Interviewer: The target is a DUF7793 domain-containing protein from Bacteroidota, possibly a single domain of it.

Target sequence: MKKIITKTAEFSLDKRGFLKIVFLNNTEDIDESEVNIHIKAAGEIAGYSKLAVLADVRLGSHSIDKKAKEMIATYNMKKAEAIIINSLAHRIIGNFYLKLSKRMNKNFPVKLFLNEKEAIQWLLTYV

Starting nanobody sequence: DVQLVESGGGLVQPGGSLRLSCAASESSFSNYPYAWYRQGPGEQRELVAVITDDGDTEYADSVKGRFTISRDNAKNMVYLLMSNLRPEDTAVYYCNRLFRGPWGQGTQVTVSS

Here is the predicted structure of the unmutated complex.
Amino acid sequence: MKKIITKTAEFSLDKRGFLKIVFLNNTEDIDESEVNIHIKAAGEIAGYSKLAVLADVRLGSHSIDKKAKEMIATYNMKKAEAIIINSLAHRIIGNFYLKLSKRMNKNFPVKLFLNEKEAIQWLLTYV
Amino acid sequence: DVQLVESGGGLVQPGGSLRLSCAASESSFSNYPYAWYRQGPGEQRELVAVITDDGDTEYADSVKGRFTISRDNAKNMVYLLMSNLRPEDTAVYYCNRLFRGPWGQGTQVTVSS
Repeated sequence: MKKIITKTAEFSLDKRGFLKIVFLNNTEDIDESEVNIHIKAAGEIAGYSKLAVLADVRLGSHSIDKKAKEMIATYNMKKAEAIIINSLAHRIIGNFYLKLSKRMNKNFPVKLFLNEKEAIQWLLTYV
Repeated sequence: DVQLVESGGGLVQPGGSLRLSCAASESSFSNYPYAWYRQGPGEQRELVAVITDDGDTEYADSVKGRFTISRDNAKNMVYLLMSNLRPEDTAVYYCNRLFRGPWGQGTQVTVSS
């Protein structure tokens, strides 16, 4: 099973046909360089095709700088994105990302979930 | 390397007000969200308020309507205006970049009659 691990996240292709991104349990910052690495990893895992994305941020404590968040918000190689959160801090960052993504490039739905099963159930409607 | 200095705490009666200040020594201050956290006696540290780089704010339900977070990017400062204080707001208050450790010494707020 192909996977790519960066300083902040593990990228893999789930057997059900979506890109899975699991953020690691550390405090590494996400800057422009790290986002470029994420984009390359996603491309390699997804075969440079547009996929539904599951982003699991429950273990992550990664500060994202302004430029990096803008790059993430304009990345449009996604059919849909489900984000699994477990804290107020994750909800706040997720909500900000939702607002920015909608304004910058709203060609796919994004939704926050407290529960992995519900996130996957929703995401599979876009596979 | 980020250094954070919290100040403005003290002893205050219920219903009173305090303004906390946080000086950040980081050159990229304006690029990051900042937050106030608090830790009461025997409690885990909890997030109280967040302000994004663009000035959007969010609050824990327990303080919404009573606390106001703000920032001054020219001075690298974050503030927490606390109004209508209650005994349960007694805690050490910490400022940090959202999701960042390590923590400073914090500033003690004690609400007691």

Designer: All structures and binding outcomes here are predictions from modelling, not measurements.

Interviewer: Numbering each chain sequentially, what happens with D53Q in the binder's CDR2 and L98P in CDR3?

Designer: Predicted affinity decreases sharply. Asp53 originally rests against target Lys66 and forms a salt bridge with Lys69, while Leu98 contacts target Ile93. The variant has no reliable pose. Losing the charge or constraining the backbone with proline could each be responsible.

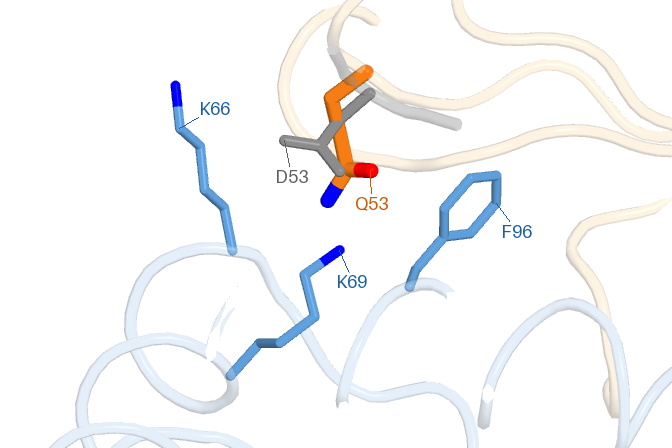
D53Q near target Lys66, Lys69 and Phe96, with the old side chain gray, the new one orange and target residues blue. In every panel, a dashed line is a polar contact in that particular model; some don't hold up in repeat predictions, and the text doesn't count them.

Interviewer: What about Y32V, in CDR1?

Designer: It is predicted to bind worse. Tyr32 lies along the target loop at Ser63, Ile64 and Asp65. Valine probably cannot cover that surface, though its placement is uncertain.

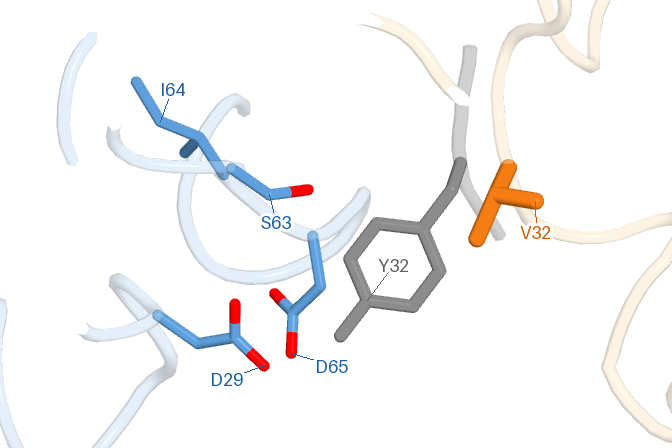
Y32V near target Ser63, Ile64 and Asp65.

Interviewer: And D53N with R97Y, L98M and F99Y in CDR3?

Designer: The modelled interface deteriorates greatly, leaving no dependable pose. Besides Asp53's charge, this removes Arg97, which pairs with target Asp29 and hydrogen-bonds to Ser63. It also adds a hydroxyl to Phe99, which nestles among target Ser61, Ala89, His90 and Ile93. No single edit can be blamed.

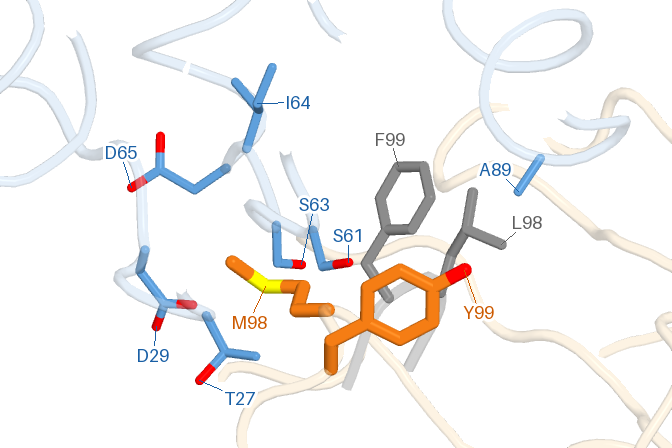
F99Y and L98M laid onto the earlier design's pose, near target Ser61, Ser63 and Ala89.

Interviewer: How does N31R in CDR1 fare with D53G?

Designer: That is a predicted loss, with the docking unresolved. Asn31 hydrogen-bonds to target Lys66 through their backbones, which arginine could also do. But adding positive charge and removing an acid plausibly suits the target's lysines poorly.

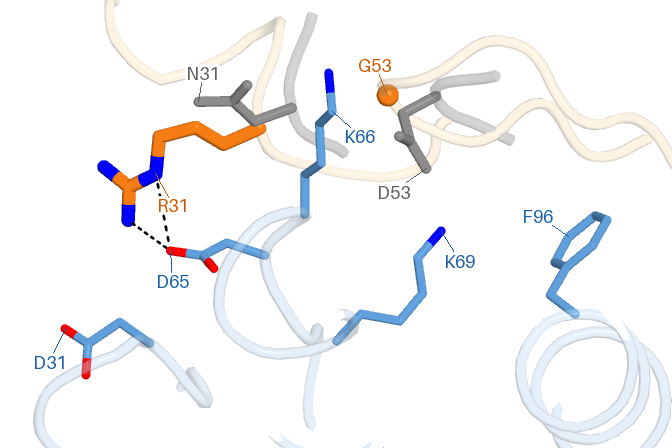
N31R and D53G near target Asp65, Lys66 and Lys69.

Interviewer: What does D53P do alone?

Designer: It is expected to reduce affinity. Proline cannot replace the salt bridge to target Lys69 and may distort CDR2. Without a trustworthy pose, I cannot separate those effects.

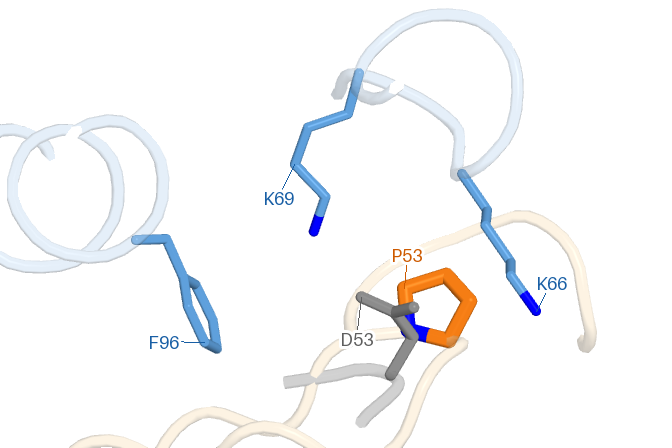
D53P near target Lys66, Lys69 and Phe96.

Interviewer: And P33D, in CDR1?

Designer: Predicted affinity increases, making this the best design so far. Pro33 only grazes target Ile64, whereas Asp33 forms a salt bridge with Lys69. Binder Asp54 loses its own bridge to that lysine, so position 33 may simply be better placed to pair with it.

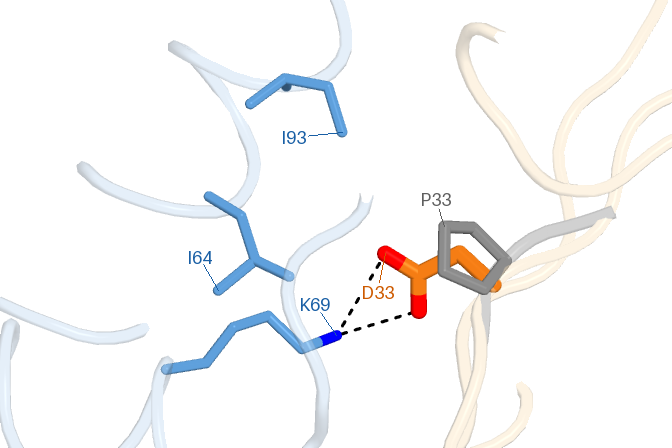
P33D near target Ile64, Lys69 and Ile93.

Interviewer: With Asp33 in place, what about T52N in CDR2 and L98F?

Designer: The modelled interface improves greatly, and both edits carry forward. Leu98 contacts target Ile93 and makes a backbone hydrogen bond to Ser63. Phe98 trades that bond for wider coverage of Ala89, Ile92 and Ile93, a hydrophobic helix face that should suit a ring. Asn52 keeps threonine's contact with target Phe96, and Asp53 gains a bridge to Lys66. The ring is a tempting explanation, but neither edit is tested alone.

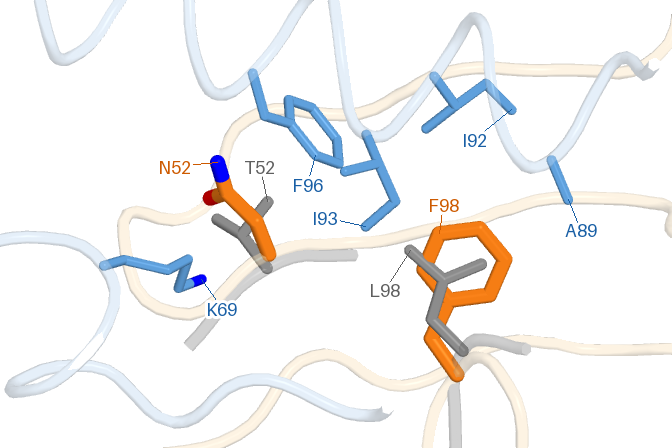
L98F and T52N near target Ala89, Ile92, Ile93 and Phe96.

Interviewer: Next come V50Y and T57Y, both in CDR2.

Designer: They bring a large predicted loss. Tyr50 meets target Ile92 and Phe96 just as valine does, while Tyr57 loses threonine's faint touch on Phe96. Binder Asn52 leaves Phe96, and Asp54 loses a bridge to target Arg103. The extra bulk may displace CDR2.

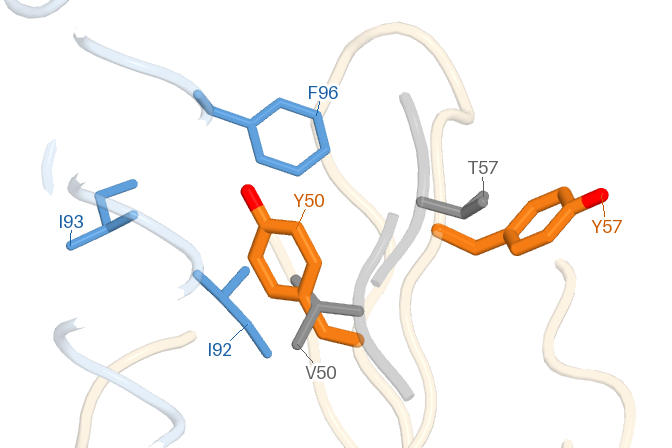
V50Y and T57Y near target Ile92, Ile93 and Phe96.

Interviewer: What of D53Y and E58R in CDR2, with R97N and F99N?

Designer: This variant is predicted to bind much worse, and no convincing pose emerges. It gives up Asp53's bridges to the target lysines, Arg97's bridge to Asp29 and Phe99's ring. Any effect of replacing Glu58, which sits against target Ile92 and Phe96, is obscured.

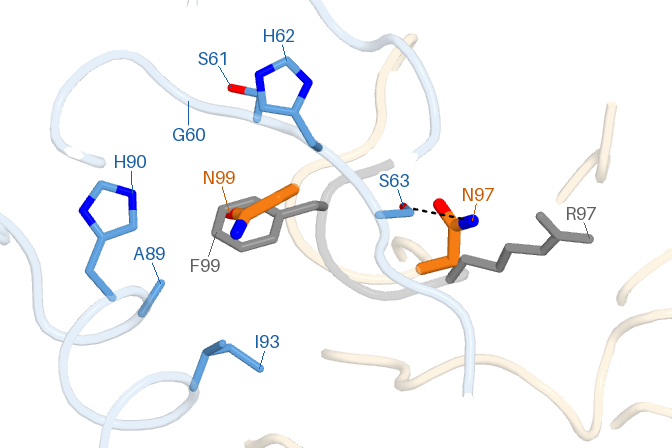
F99N and R97N near target Ser61, Ser63, His90 and Ile93.

Interviewer: And D53S with F98L?

Designer: Predicted affinity decreases. Ser53 still touches target Lys66, but offers only a hydrogen bond to Lys69 in place of the salt bridges. Leu98 keeps target Ile93 while losing Ala89 and Ile92. Weaker charge pairing and reduced hydrophobic coverage could both contribute.

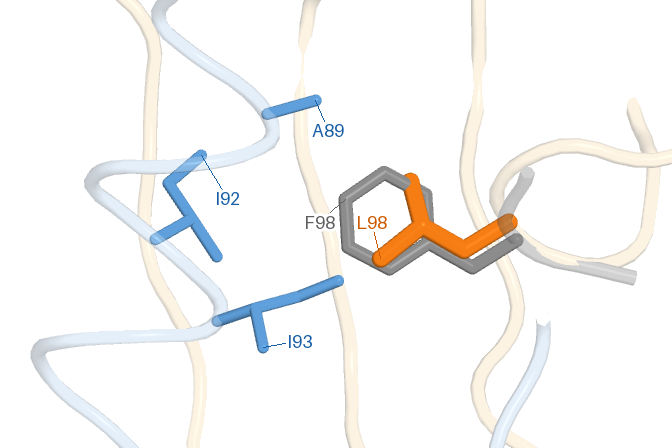
F98L near target Ala89, Ile92 and Ile93.

Interviewer: How about Y32F, D53L, F99W and, also in CDR3, R100S?

Designer: The modelled interface deteriorates markedly. Trp99 keeps phenylalanine's contacts and adds a backbone hydrogen bond to target Ser63. However, Leu53 cannot form salt bridges with the lysines, Ser100 drops arginine's bridge to target Asp29, and Phe32 only brushes Asp65. Those losses seem to outweigh the gains.

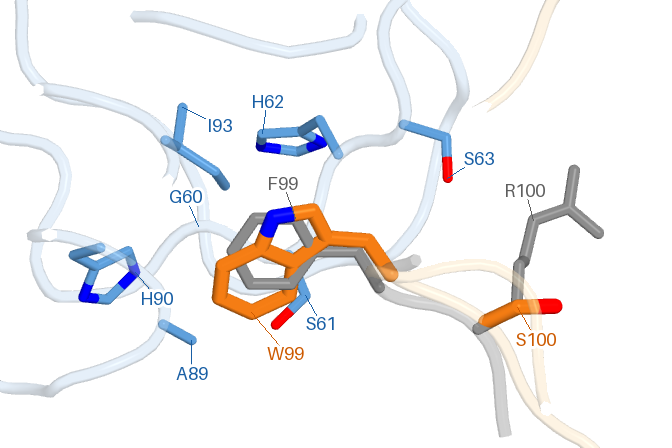
F99W and R100S near target Ser61, Ser63, His90 and Ile93.

Interviewer: What does D54E do in CDR2?

Designer: Predicted affinity is essentially unchanged, so the edit is not kept. Asp54 bridges target Lys66 and Arg103, while the longer glutamate pairs only with Arg103. Its link to Lys66 appears dispensable.

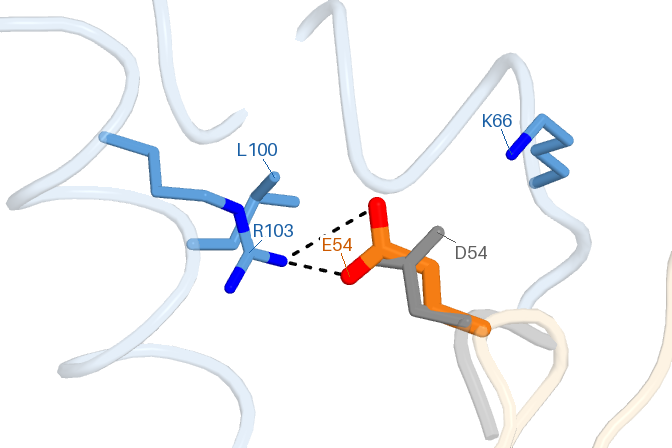
D54E near target Lys66, Leu100 and Arg103.

Interviewer: And N31S, D33N, F98I and F99Y together?

Designer: They are expected to reduce affinity substantially. Asn33 turns the salt bridge with target Lys69 into a hydrogen bond. Ile98 loses target Ile92, Tyr99 loses His62, and Ser31 retains only its backbone bond to Lys66. Several modest losses may be adding up.

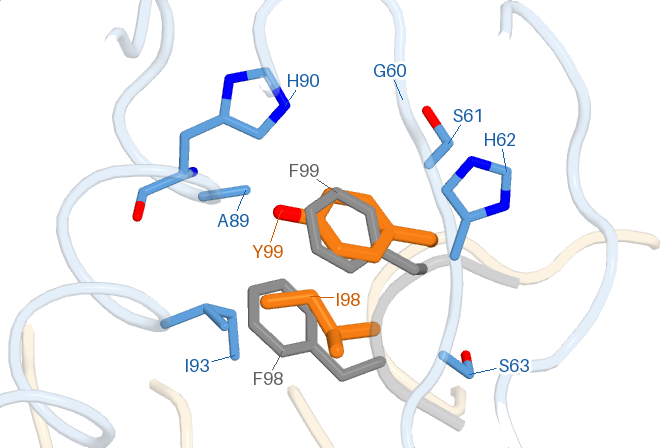
F99Y and F98I near target His62, Ala89, His90 and Ile93.

Interviewer: What about D54L with F98M?

Designer: The modelled interface holds about level, and neither edit is kept. Leu54 gives up the bridges to target Lys66 and Arg103. Met98 loses target Ile92 but keeps Ala89 and Ile93 and adds a backbone bond to Ser63, to which binder Arg97 also bonds. These gains may compensate, suggesting that neither the acid at 54 nor the ring at 98 is essential.

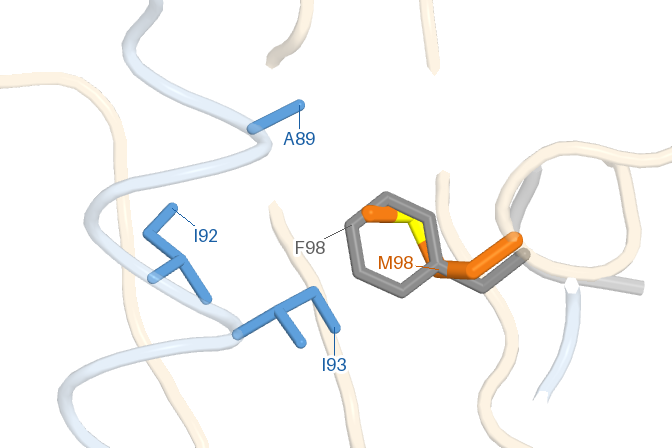
F98M near target Ala89, Ile92 and Ile93.

Interviewer: What comes of N31D, D54E and E58R, plus G101T in CDR3?

Designer: A predicted gain, and this becomes the best design so far. Asp31 keeps asparagine's contacts with target Lys66, where a negative charge may help. Glu54 pairs with target Arg103, and Arg58 lies against Ile92 and Phe96, as glutamate does. Thr101 makes a faint new contact with target Thr27, and Phe99 gains a backbone bond to Ser61. D54E alone is neutral, and these small shifts do not reveal which edit matters.

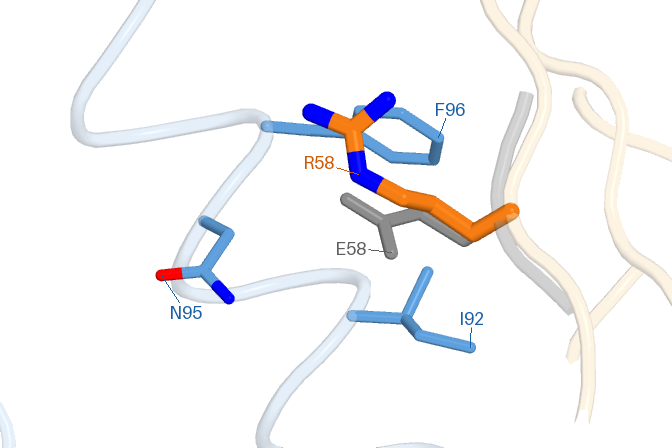
E58R near target Ile92, Asn95 and Phe96.

Interviewer: From there, what does R100G do?

Designer: It is predicted to bind about as well, and Arg100 stays. In this design, neither arginine nor glycine holds a lasting target contact. Binder Thr101 settles against target Thr27, while Phe99 loses its bond to Ser61.

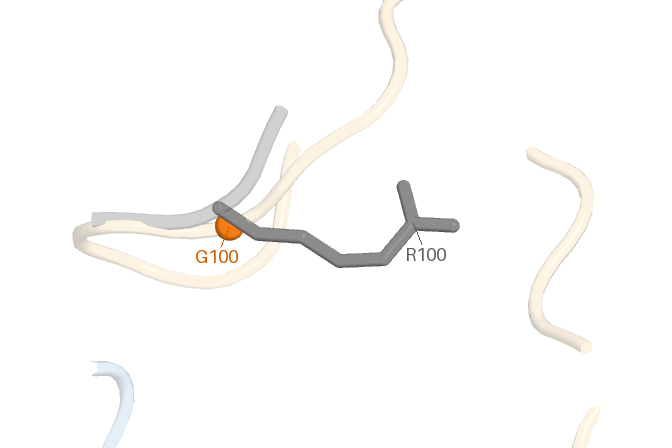
R100G, with no target residue close enough to be drawn.

Interviewer: And D33H with F99Y?

Designer: Predicted affinity decreases steeply, and the pose becomes uncertain. Histidine removes the negative charge facing target Lys69, while tyrosine's hydroxyl may fit poorly in Phe99's niche beside target His90 and Ile93. Either could be responsible.

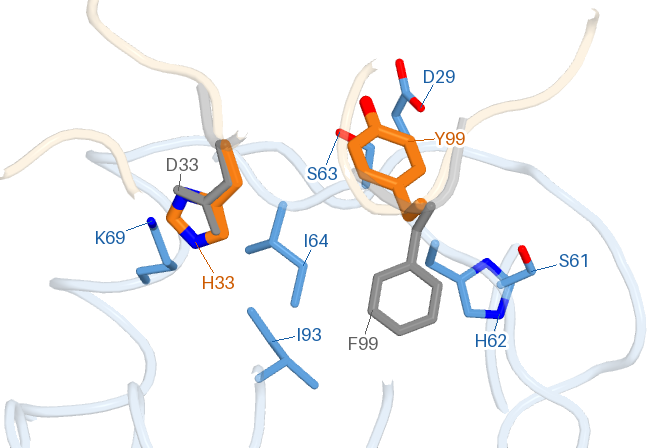
F99Y and D33H laid onto the earlier design's pose, near target Ser61, His62, Lys69 and Ile93.

Interviewer: What about Y32L, D53S, R97K and T101S?

Designer: The predicted loss is large, with no credible pose. The edits remove Tyr32's ring from target Asp65 and Asp53's charge from the lysines. Lys97 stays positive but may not reproduce arginine's bonds to target Asp29 and Ser63. Thr101 has little contact to lose.

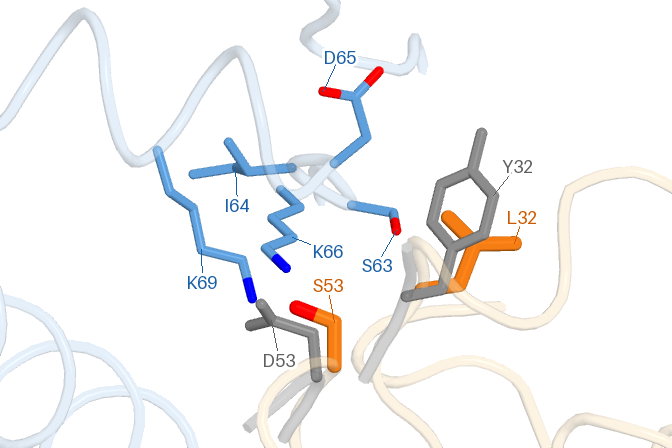
D53S and Y32L near target Asp65, Lys66 and Lys69.

Interviewer: Which design is best overall?

Designer: The one carrying N31D, P33D, T52N, D54E, E58R, L98F and G101T. It is predicted to bind far better than the start, with a confidently modelled interface.

Final sequence: DVQLVESGGGLVQPGGSLRLSCAASESSFSDYDYAWYRQGPGEQRELVAVINDEGDTRYADSVKGRFTISRDNAKNMVYLLMSNLRPEDTAVYYCNRFFRTPWGQGTQVTVSS

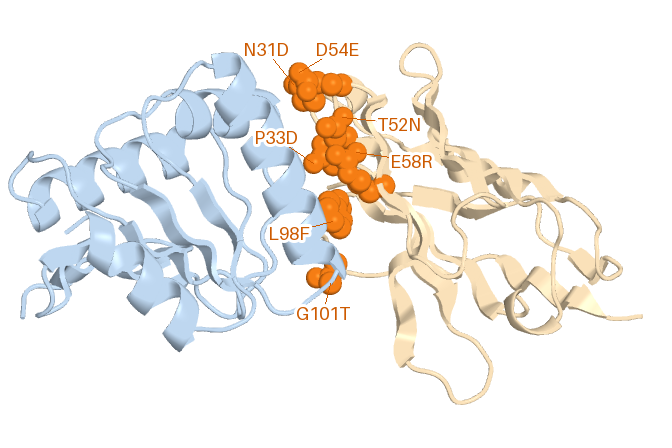
The final complex, with the target pale blue, the binder pale orange and side chains that differ from the start as orange spheres.

Interviewer: What does this target want from a binder?

Designer: The predictions favor acids facing its basic residues, especially binder Asp33 at target Lys69 and Asp53 at Lys66 and Lys69. Binder Glu54 and Asp56 also pair with target Arg103 and Lys99, though position 54 appears tolerant.

They favor hydrophobic coverage of the target helix around Ala89, Ile92, Ile93 and Phe96, supplied by binder Phe98, Phe99, Leu47 and a compact Val50, with Asn52 and Arg58 alongside. Against the target's loops, they favor keeping binder Tyr32 at Asp65, Arg97 at Asp29 and Ser63, and the backbone bond from position 31 to Lys66.

They argue against neutralizing binder positions 33 or 53, shrinking Tyr32, or putting tyrosines at 50 and 57 together. Every variant replacing Arg97 or Phe99 also fares worse in the predictions, although always alongside other edits.